Student: How does a nanobody grip a mostly helical surface where a few greasy side chains lie among charged and polar ones? That is the problem on our target, a PadR family transcriptional regulator from Bacillales.

Target sequence: MNSLAYAILGVVSRTPVSGYDLGKRLELLWAANLSQIYPILSKLEEKELVRYELIEQIGKPNKKKYYVTEKGTQKLRTWIQEIPAEPIIRDEFIIKFYSIWLTDSEVAIQLLNNRKKIYLKKQQHFSEEVKKMEEDPTIDPTDKTLNHFSRYLLLTRRIRIFQFELDWCDDVLRLINQHN

Starting nanobody sequence: QVQLQESGGGLVQPGGSLRLSCAASGLTFIINAMGWFRQAPGKEREFVAMINFLGDYTDYADSVKGRFTISRDNGKNTVYLQMDSLKPEDTAVYYCAASLRLLYRPLRPSDANSWGQGTQVTVSS

Structure prediction before any mutation:
């Protein structure tokens, strides 16, 4: 089983979910589209790690709502205890910026502004998720004994990473504009 | 562990200004909101102002709106409280508080994971 399979298993173990809604819930962990998700859900079901129930919808095809099995919970519990592989980060912007000396400052400004636009949108998206948790009176996202705590820590961590990227872009734009 | 160090308190005449600073040290990466409370003698600690890490939410007690301004410098892990048009009723010990929560509502004492030692502000003729 690959990391995306365990990410899907982790989301389903937290709450029953449709395959359609899985894509949205995976955004914090592993970017994936439905064409990547559905084959893995089928494999997880074949291995008896998840099961589904058909839910009738008015005016729409029936949807599958996925539940984790006891076997799935045990598989995930064992996998969590294994030392994770070193992360690999690939960022095309970094590659382009490494060679930015081959271009003029207008290209650098354009690349930096585009990067800011992407990260601002992502930060707003995840800030909305945190806001929903903060507004829900039934959730204490800082209670270490509940499953909300780990998700809250990962969300706020992601938001800080995006803020770092935004600040870095602004600092570089400042440096470029000071050279006249 | 997060440690908070306040500074900038003192004695000032009515209508004067002070700027409080609160510098965080230790495990500062987990701080997602900071704010100020104050406590006058014989009174309970009351909320003054807060700002979250992103700066997209700030809040003030009604008694200080328009006179006090909170700001942050995340690079220095520091929050500031600019206090203008000070009144005798602003006399109190001012406490800095930090929370691991990224709040979109007023900071409550129960949200605070760390507190500073306090700095005295005295407004008198």
């Amino acid at each position: 089983m690959n990391s995306l399979a365990y990410a899907i298993l982790g989301v389903v173990s937290r709450t029953p979910v449709s395959g359609y809604d899985l894509g949205k819930r995976l955004e914090l962990l592993w970017a994936a589209n439905l064409s990547q998700i559905y084959p893995i859900l089928s494999k997880l079901e074949e291995k008896e790690l998840v099961r589904y129930e058909l839910i009738e919808q008015i005016g729409k095809p029936n949807k599958k709502k996925y539940y984790v099995t006891e076997k799935g919970t045990q598989k995930l519990r064992t996998w969590i205890q294994e030392i994770p592989a070193e992360p690999i980060i690939r960022d095309e912007f970094i590659i382009k910026f490494y060679s930015i000396w081959l271009t003029d400052s207008e290209v650098a400004i354009q690349l930096l502004n585009n990067r800011k636009k992407i990260y601002l949108k992502k930060q707003q998206h995840f800030s909305e998720e945190v806001k929903k948790m903060e507004e829900d009176p039934t959730i204490d996202p800082t209670d270490k004994t509940l499953n909300h705590f780990s998700r809250y820590l990962l969300l706020t961590r992601r938001i800080r990473i995006f803020q770092f990227e935004l600040d870095w872009c602004d600092d570089v734009l400042r440096l470029i504009n000071q050279h006249n | 562990q997060v440690q908070l160090q306040e500074s900038g308190g003192g004695l000032v005449q009515p209508g004067g200004s002070l700027r409080l600073s609160c510098a965080a040290s230790g495990l500062t990466f987990i701080i997602n909101a900071m704010g100020w409370f104050r406590q006058a003698p014989g009174k309970e600690r009351e909320f003054v102002a807060m700002i979250n890490f992103l700066g997209d939410y700030t809040d003030y007690a009604d008694s200080v709106k328009g006179r006090f301004t909170i700001s942050r410098d995340n690079g220095k892990n520091t929050v500031y409280l600019q206090m203008d048009s000070l009144k005798p009723e602003d006399t109190a010990v001012y406490y800095c508080a930090a929370s691991l929560r990224l709040l979109y509502r007023p900071l409550r004492p129960s949200d605070a994971n760390s507190w500073g030692q306090g700095t005295q502000v005295t407004v008198s003729s």

Tutor: It has to cover nonpolar surface without burying charges that lack partners. All the structures and effects we discuss are a model's predictions, plausible but untested by experiment. Numbering is sequential along each chain, with no antibody scheme. Residues we name above 120 are the target's, and the rest are the binder's.

At the start, the binder's CDR1 loop hydrogen-bonds to Arg160, CDR2 rests against Gln123, Ile159, Arg160 and Gln163, and CDR3 spreads from Val130 to Tyr152, with Arg101 forming salt bridges to Glu134 and Asp140.

Student: What happens with Asn32 to Arg in CDR1, plus Leu102 to Pro and Leu103 to Trp in CDR3?

Tutor: The variant ranks lower. Asn32 lay against the target's Thr156, Leu102 touched Val130 and made a backbone hydrogen bond to Tyr152, and Leu103 grazed Glu134. Now the model cannot place the binder reliably. Proline restricts the backbone and the other replacements add bulk, but their effects cannot be separated.

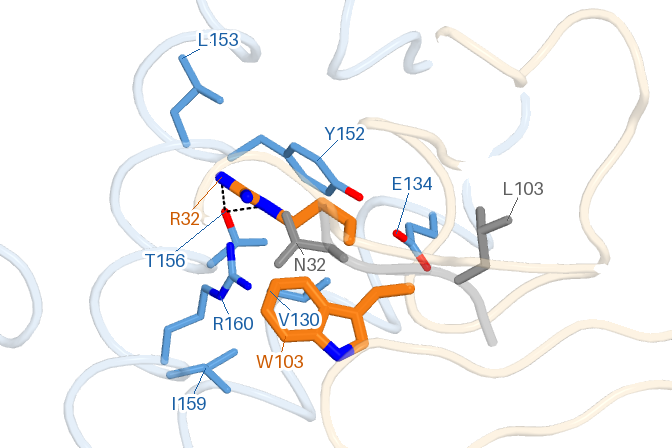
Leu103 to Trp and Asn32 to Arg near Glu134, Thr156 and Arg160, with old side chains gray, new ones orange and target residues blue. In every panel, a dashed line is a polar contact in that particular model; the text counts only contacts that most of the models share.

Student: And Leu54 to Arg in CDR2, with Leu102 to Arg and Tyr104 to His in CDR3?

Tutor: Predicted binding is reduced, and no dependable pose emerges. Leu54 sat against the target's Gln123 and Ile159, Leu102 against Val130, and Tyr104 against Lys131. Putting charges beside greasy residues may be costly, though no single change can be blamed.

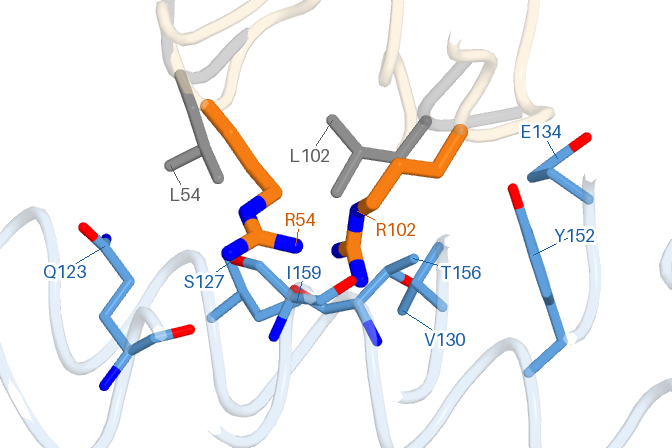
Leu102 to Arg and Leu54 to Arg, overlaid on the earlier pose near Gln123, Val130 and Ile159.

Student: What about Phe53 to Arg alone, in CDR2?

Tutor: It is inferior by the score. The ring lay against the target's Arg160 and Gln163, and without it the binder's placement is uncertain. An aromatic face can pair well with arginine's flat, positive group, whereas another arginine probably brings repulsion.

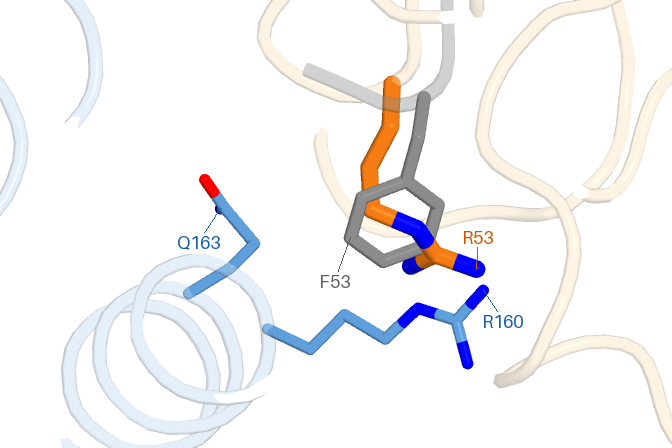
Phe53 to Arg beside the target's Arg160 and Gln163.

Student: How does Leu100 to Phe fare in CDR3?

Tutor: Predicted binding is essentially unchanged. Leucine touched Thr142 in a target loop, while phenylalanine only brushes Tyr152, and Asn32 loses its contact with Thr156. The larger ring seems to offer nothing extra, so the starting sequence remains the working design.

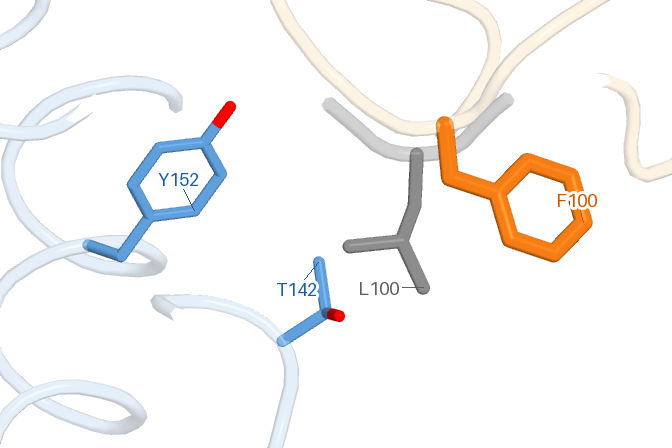
Leu100 to Phe with the target's Thr142 and Tyr152.

Student: Suppose we combine Phe53 to Trp, Leu102 to Phe and Tyr104 to Leu.

Tutor: That ranks lower. The original residues met the target at Arg160 and Gln163, at Val130 and Tyr152, and at Lys131, respectively, but the variant has no trustworthy pose. Keeping side chains hydrophobic is evidently not enough, and we cannot tell which change matters.

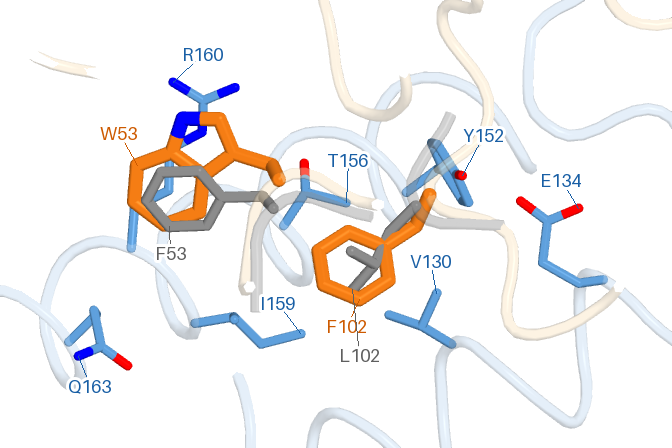
Leu102 to Phe and Phe53 to Trp near Val130, Tyr152, Arg160 and Gln163.

Student: And Phe53 to Tyr?

Tutor: The two rank about level. Tyrosine lies against the target's Arg160 and Gln163 as phenylalanine did, although Asn32 slips off Thr156. The shared ring appears to do the work, with no benefit from the hydroxyl. We keep Phe53.

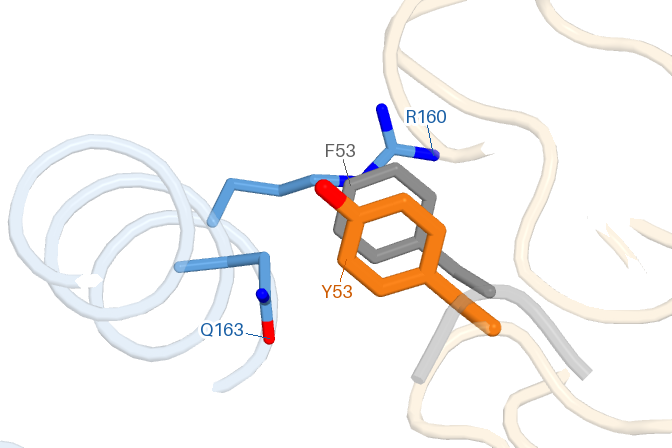
Phe53 to Tyr beside Arg160 and Gln163.

Student: What does Phe29 to Ser do in CDR1?

Tutor: Predicted binding is greatly improved, and this becomes the working design. Both residues hydrogen-bond to the target's Arg160 through the backbone, so the differences lie elsewhere. Leu103 gains contact with Val130 and a backbone hydrogen bond to Glu134, and Tyr104 gains a hydrogen bond to Ser127. Meanwhile Phe53 leaves Gln163, and Arg101 loses Glu134, salt bridge included. Removing the ring perhaps lets the binder settle differently.

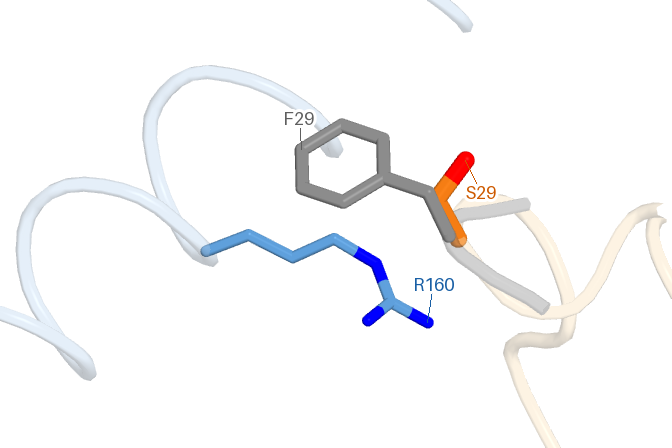
Phe29 to Ser next to the target's Arg160.

Student: Staying in CDR1, what about Asn32 to Trp?

Tutor: The variant is inferior by the score. Asparagine only skimmed the target's Tyr152, Thr156 and Arg160, whereas tryptophan presses against Thr156, Ile159 and Arg160. Phe53 regains Gln163, and Arg101 regains Glu134 and Thr142, but Leu54 loses Gln163 and Leu103 loses both Val130 and its bond to Glu134. The bulky ring may buy local contact by displacing other loops.

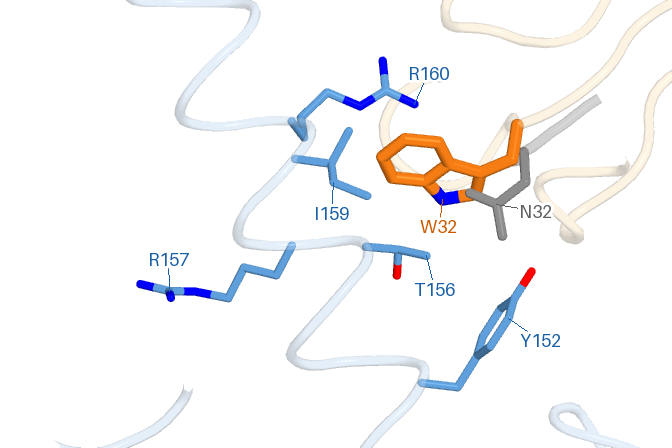
Asn32 to Trp among Tyr152, Thr156, Ile159 and Arg160.

Student: How about Tyr104 to Leu on its own?

Tutor: It ranks lower. Tyrosine lay along the target's Ser127 and Lys131, hydrogen-bonding to Ser127 and, through its backbone, to Glu134. Leucine keeps only Lys131. Leu103 also loses Val130 and its bond to Glu134, despite Phe53 and Arg101 recovering contacts. A broad ring probably covers this stretch of helix better than a branched chain.

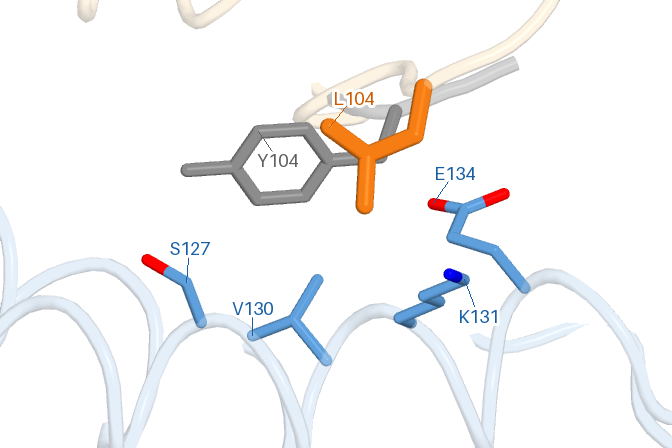
Tyr104 to Leu facing Ser127, Val130, Lys131 and Glu134.

Student: And its CDR3 neighbour, Arg105 to Lys?

Tutor: There is no real difference by the score. Arginine touched the target's Glu134 and Pro137; lysine keeps Glu134 and hydrogen-bonds to its backbone. Asn32 and the Arg101 backbone also gain bonds to Tyr152. Either positive side chain seems acceptable, and extra hydrogen bonds need not raise the ranking. Arg105 stays.

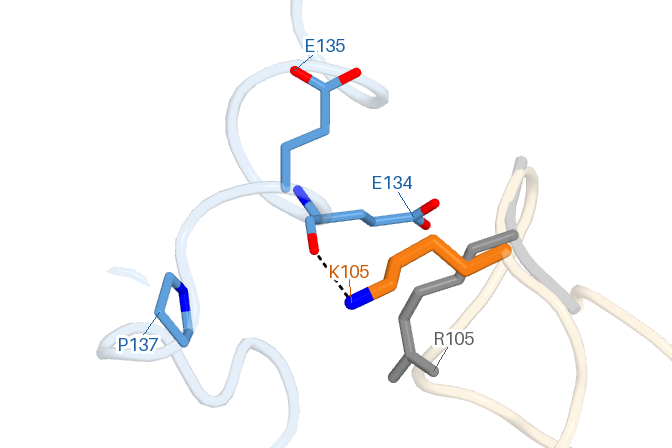
Arg105 to Lys near Glu134, Glu135 and Pro137.

Student: What comes of Leu102 to Ala?

Tutor: This is superior by the score and joins Ser29 in the working design. Leucine by now only grazed the target's Glu134 and Tyr152, and alanine does the same, while Asn32 gains a hydrogen bond to Tyr152. Leucine may have taken up room without fitting usefully, though the contacts explain little.

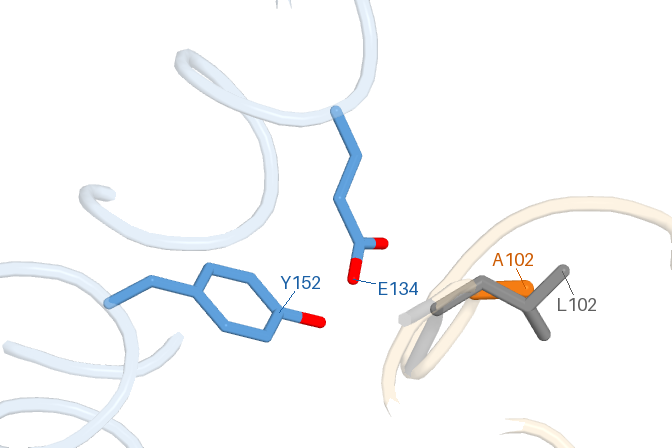
Leu102 to Ala near Glu134 and Tyr152.

Student: Then Asn32 to Phe, Tyr104 to Val and Arg105 to Tyr together?

Tutor: Predicted binding is sharply reduced, with no convincing placement. Asn32 had bonded to the target's Tyr152 and touched Thr156, Tyr104 had engaged Ser127, Lys131 and Glu134, and Arg105 had rested on Glu134. The result fits the earlier setbacks from enlarging residue 32 and removing the ring at 104, without isolating either.

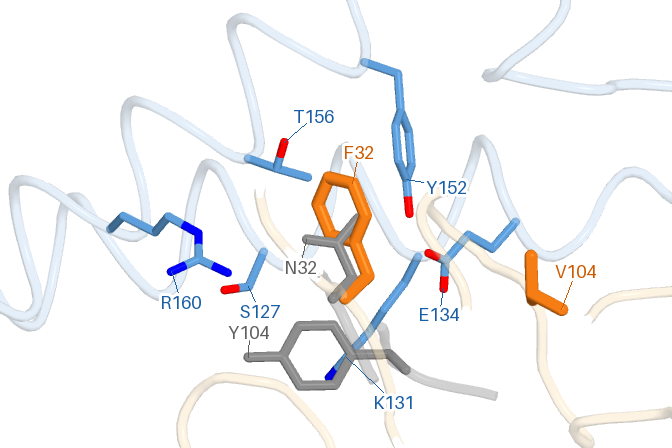
Asn32 to Phe and Tyr104 to Val, overlaid on the earlier pose near Ser127, Lys131, Tyr152 and Thr156.

Student: What about Ile31 to Thr in CDR1?

Tutor: Predicted binding stays about the same. Both residues hydrogen-bond to the target's Arg160 through the backbone, which probably explains why a more polar side chain of similar shape is tolerated. Ile31 is retained.

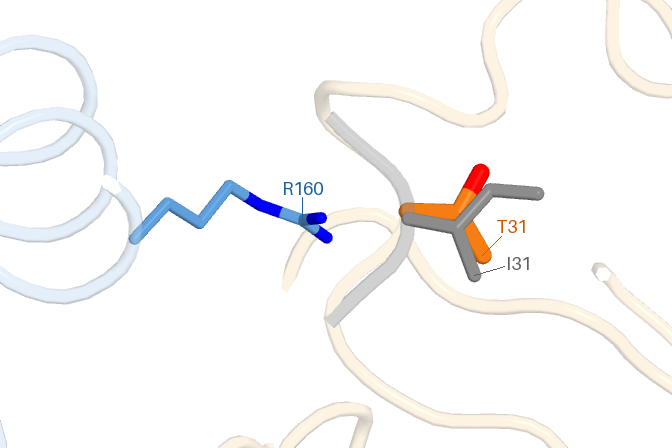
Ile31 to Thr beside Arg160.

Student: And Ser29 to Asn?

Tutor: It ranks alongside the working design and is not adopted. The backbone bond to the target's Arg160 persists, suggesting that serine's hydroxyl has no special role.

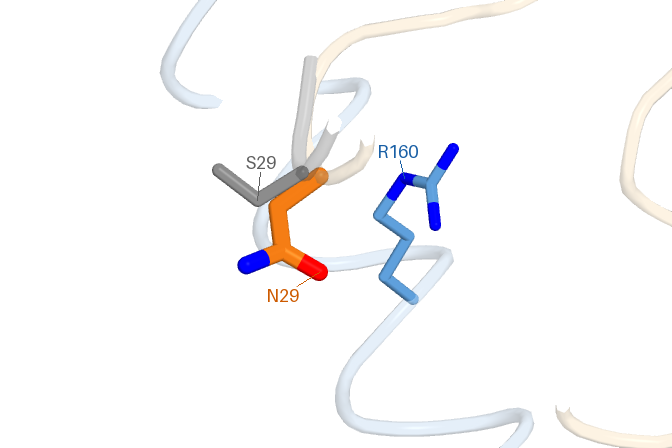
Ser29 to Asn beside Arg160.

Student: How does Ser29 to Leu compare?

Tutor: Again, predicted binding is roughly unchanged, with the same bond to Arg160. Since serine, asparagine and leucine perform alike, the earlier gain probably came from removing phenylalanine rather than from adding polarity. We keep Ser29.

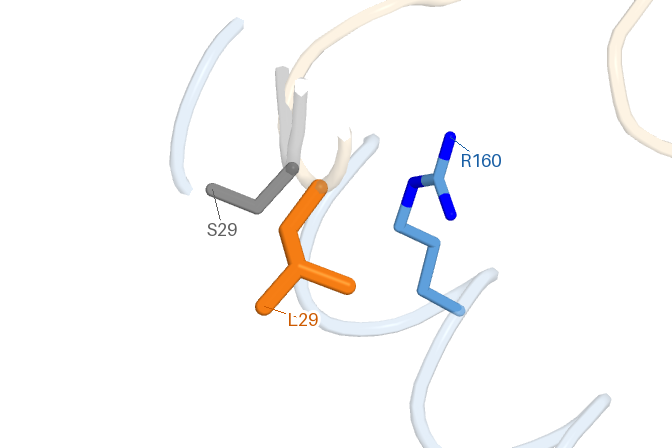
Ser29 to Leu beside Arg160.

Student: Back in CDR2, what about Phe53 to Leu?

Tutor: That is inferior by the score. Both side chains touch the target's Arg160, so the contacts alone do not explain it. With tyrosine tolerated and arginine disfavored, the likely preference is for a flat aromatic face against Arg160, which leucine cannot supply.

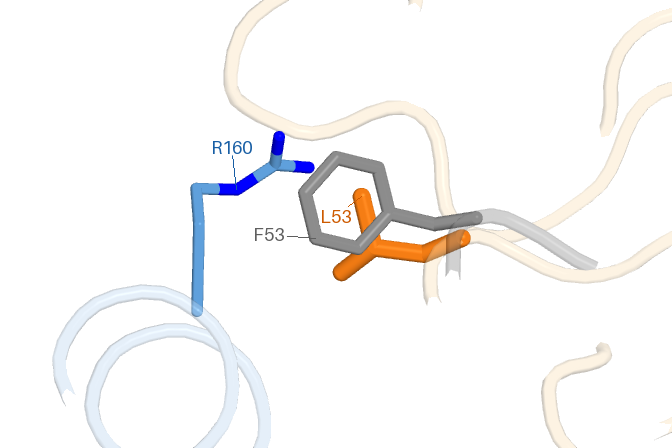
Phe53 to Leu next to Arg160.

Student: What happens with Ser29 to Phe, Ala102 to Leu and, in CDR3, Pro109 to Leu?

Tutor: The variant ranks far lower and has no reliable pose. Ser29 had bonded to the target's Arg160, Ala102 had brushed Glu134 and Tyr152, and Pro109 had no consistent contact. Two changes undo earlier gains. What remains is the starting sequence with Leu109, and since the start did have a pose, proline may help shape CDR3.

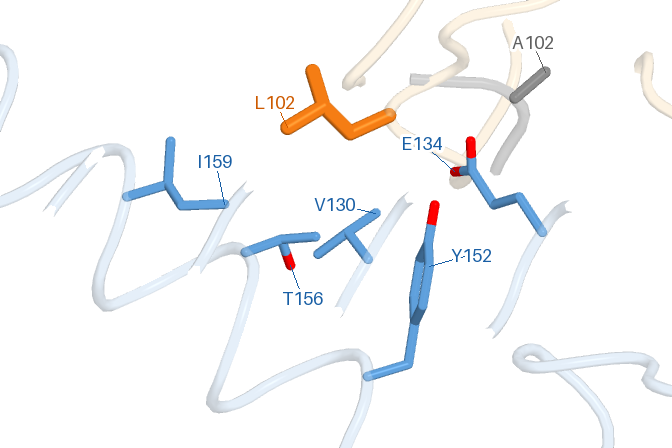
Ala102 to Leu, overlaid on the earlier pose near Val130, Glu134 and Tyr152.

Student: And Leu54 to Ile, Ala102 to Phe and Tyr104 to Trp?

Tutor: Predicted binding is improved, and all three are carried forward. Ile54 keeps the target's Gln123 and Gln163 but gives up Ile159. Where alanine made only glancing contact, Phe102 lies against Thr156 and Ile159 and bonds to Tyr152 through its backbone. Trp104 lacks tyrosine's hydrogen bonds but covers Val130 as well as Ser127 and Lys131.

Elsewhere, Asn32 switches its hydrogen bond from Tyr152 to Arg160, Arg101 trades its Asp140 salt bridge for Glu134, Phe53 regains Gln163, and Leu103 leaves Val130. The two new rings plausibly cover the greasy patches more fully, but no change earns the credit alone. Phe102 also appeared in a lower-ranking combination, so context seems to matter.

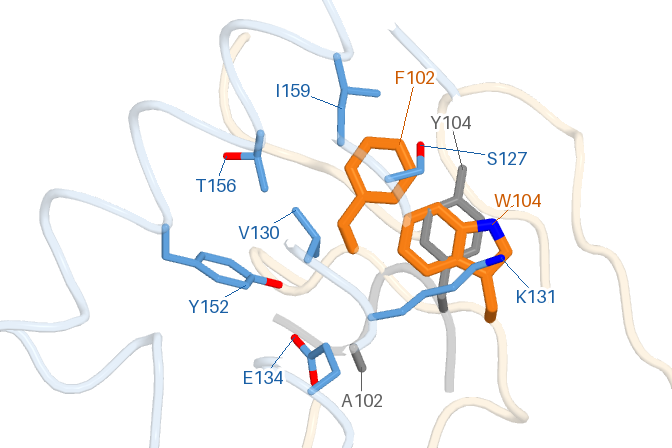
Tyr104 to Trp and Ala102 to Phe near Ser127, Val130, Lys131, Thr156 and Ile159.

Student: Which design comes out on top?

Tutor: That last variant, which ranks far higher than the start and has a confidently predicted interface. Its net changes are Phe29 to Ser, Leu54 to Ile, Leu102 to Phe and Tyr104 to Trp.

Final nanobody sequence: QVQLQESGGGLVQPGGSLRLSCAASGLTSIINAMGWFRQAPGKEREFVAMINFIGDYTDYADSVKGRFTISRDNGKNTVYLQMDSLKPEDTAVYYCAASLRFLWRPLRPSDANSWGQGTQVTVSS

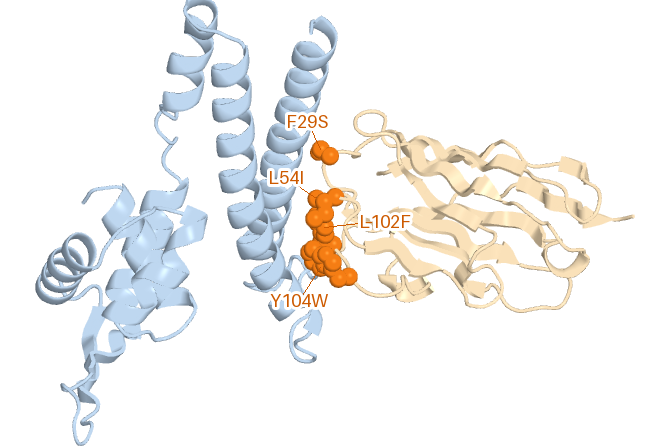
The final complex, with the target pale blue, the binder pale orange and side chains that differ from the start as orange spheres.

Student: So what does this target want from a binder?

Tutor: The predictions favor surrounding the target's Arg160 with backbone hydrogen bonds from binder positions 29 and 31, a compact asparagine at 32, and phenylalanine or tyrosine at 53. Position 29 accepts serine, asparagine or leucine, and 31 accepts isoleucine or threonine. Leucine or isoleucine at 54 sits against Gln123 and Gln163.

In CDR3, the top design uses Arg101 to pair with the target's Glu134, Leu103 to touch that same residue, and a large aromatic at 104 to cover Ser127, Val130 and Lys131. At 102, alanine outranks leucine, while phenylalanine reaches Thr156 and Ile159 in the company of Ile54 and Trp104.

The predictions argue against phenylalanine at 29, tryptophan at 32, arginine or leucine at 53, and leucine at 104. Overall, they favor rings at 53 and 104, lying along the target's arginine and lysine, with less bulk in CDR1.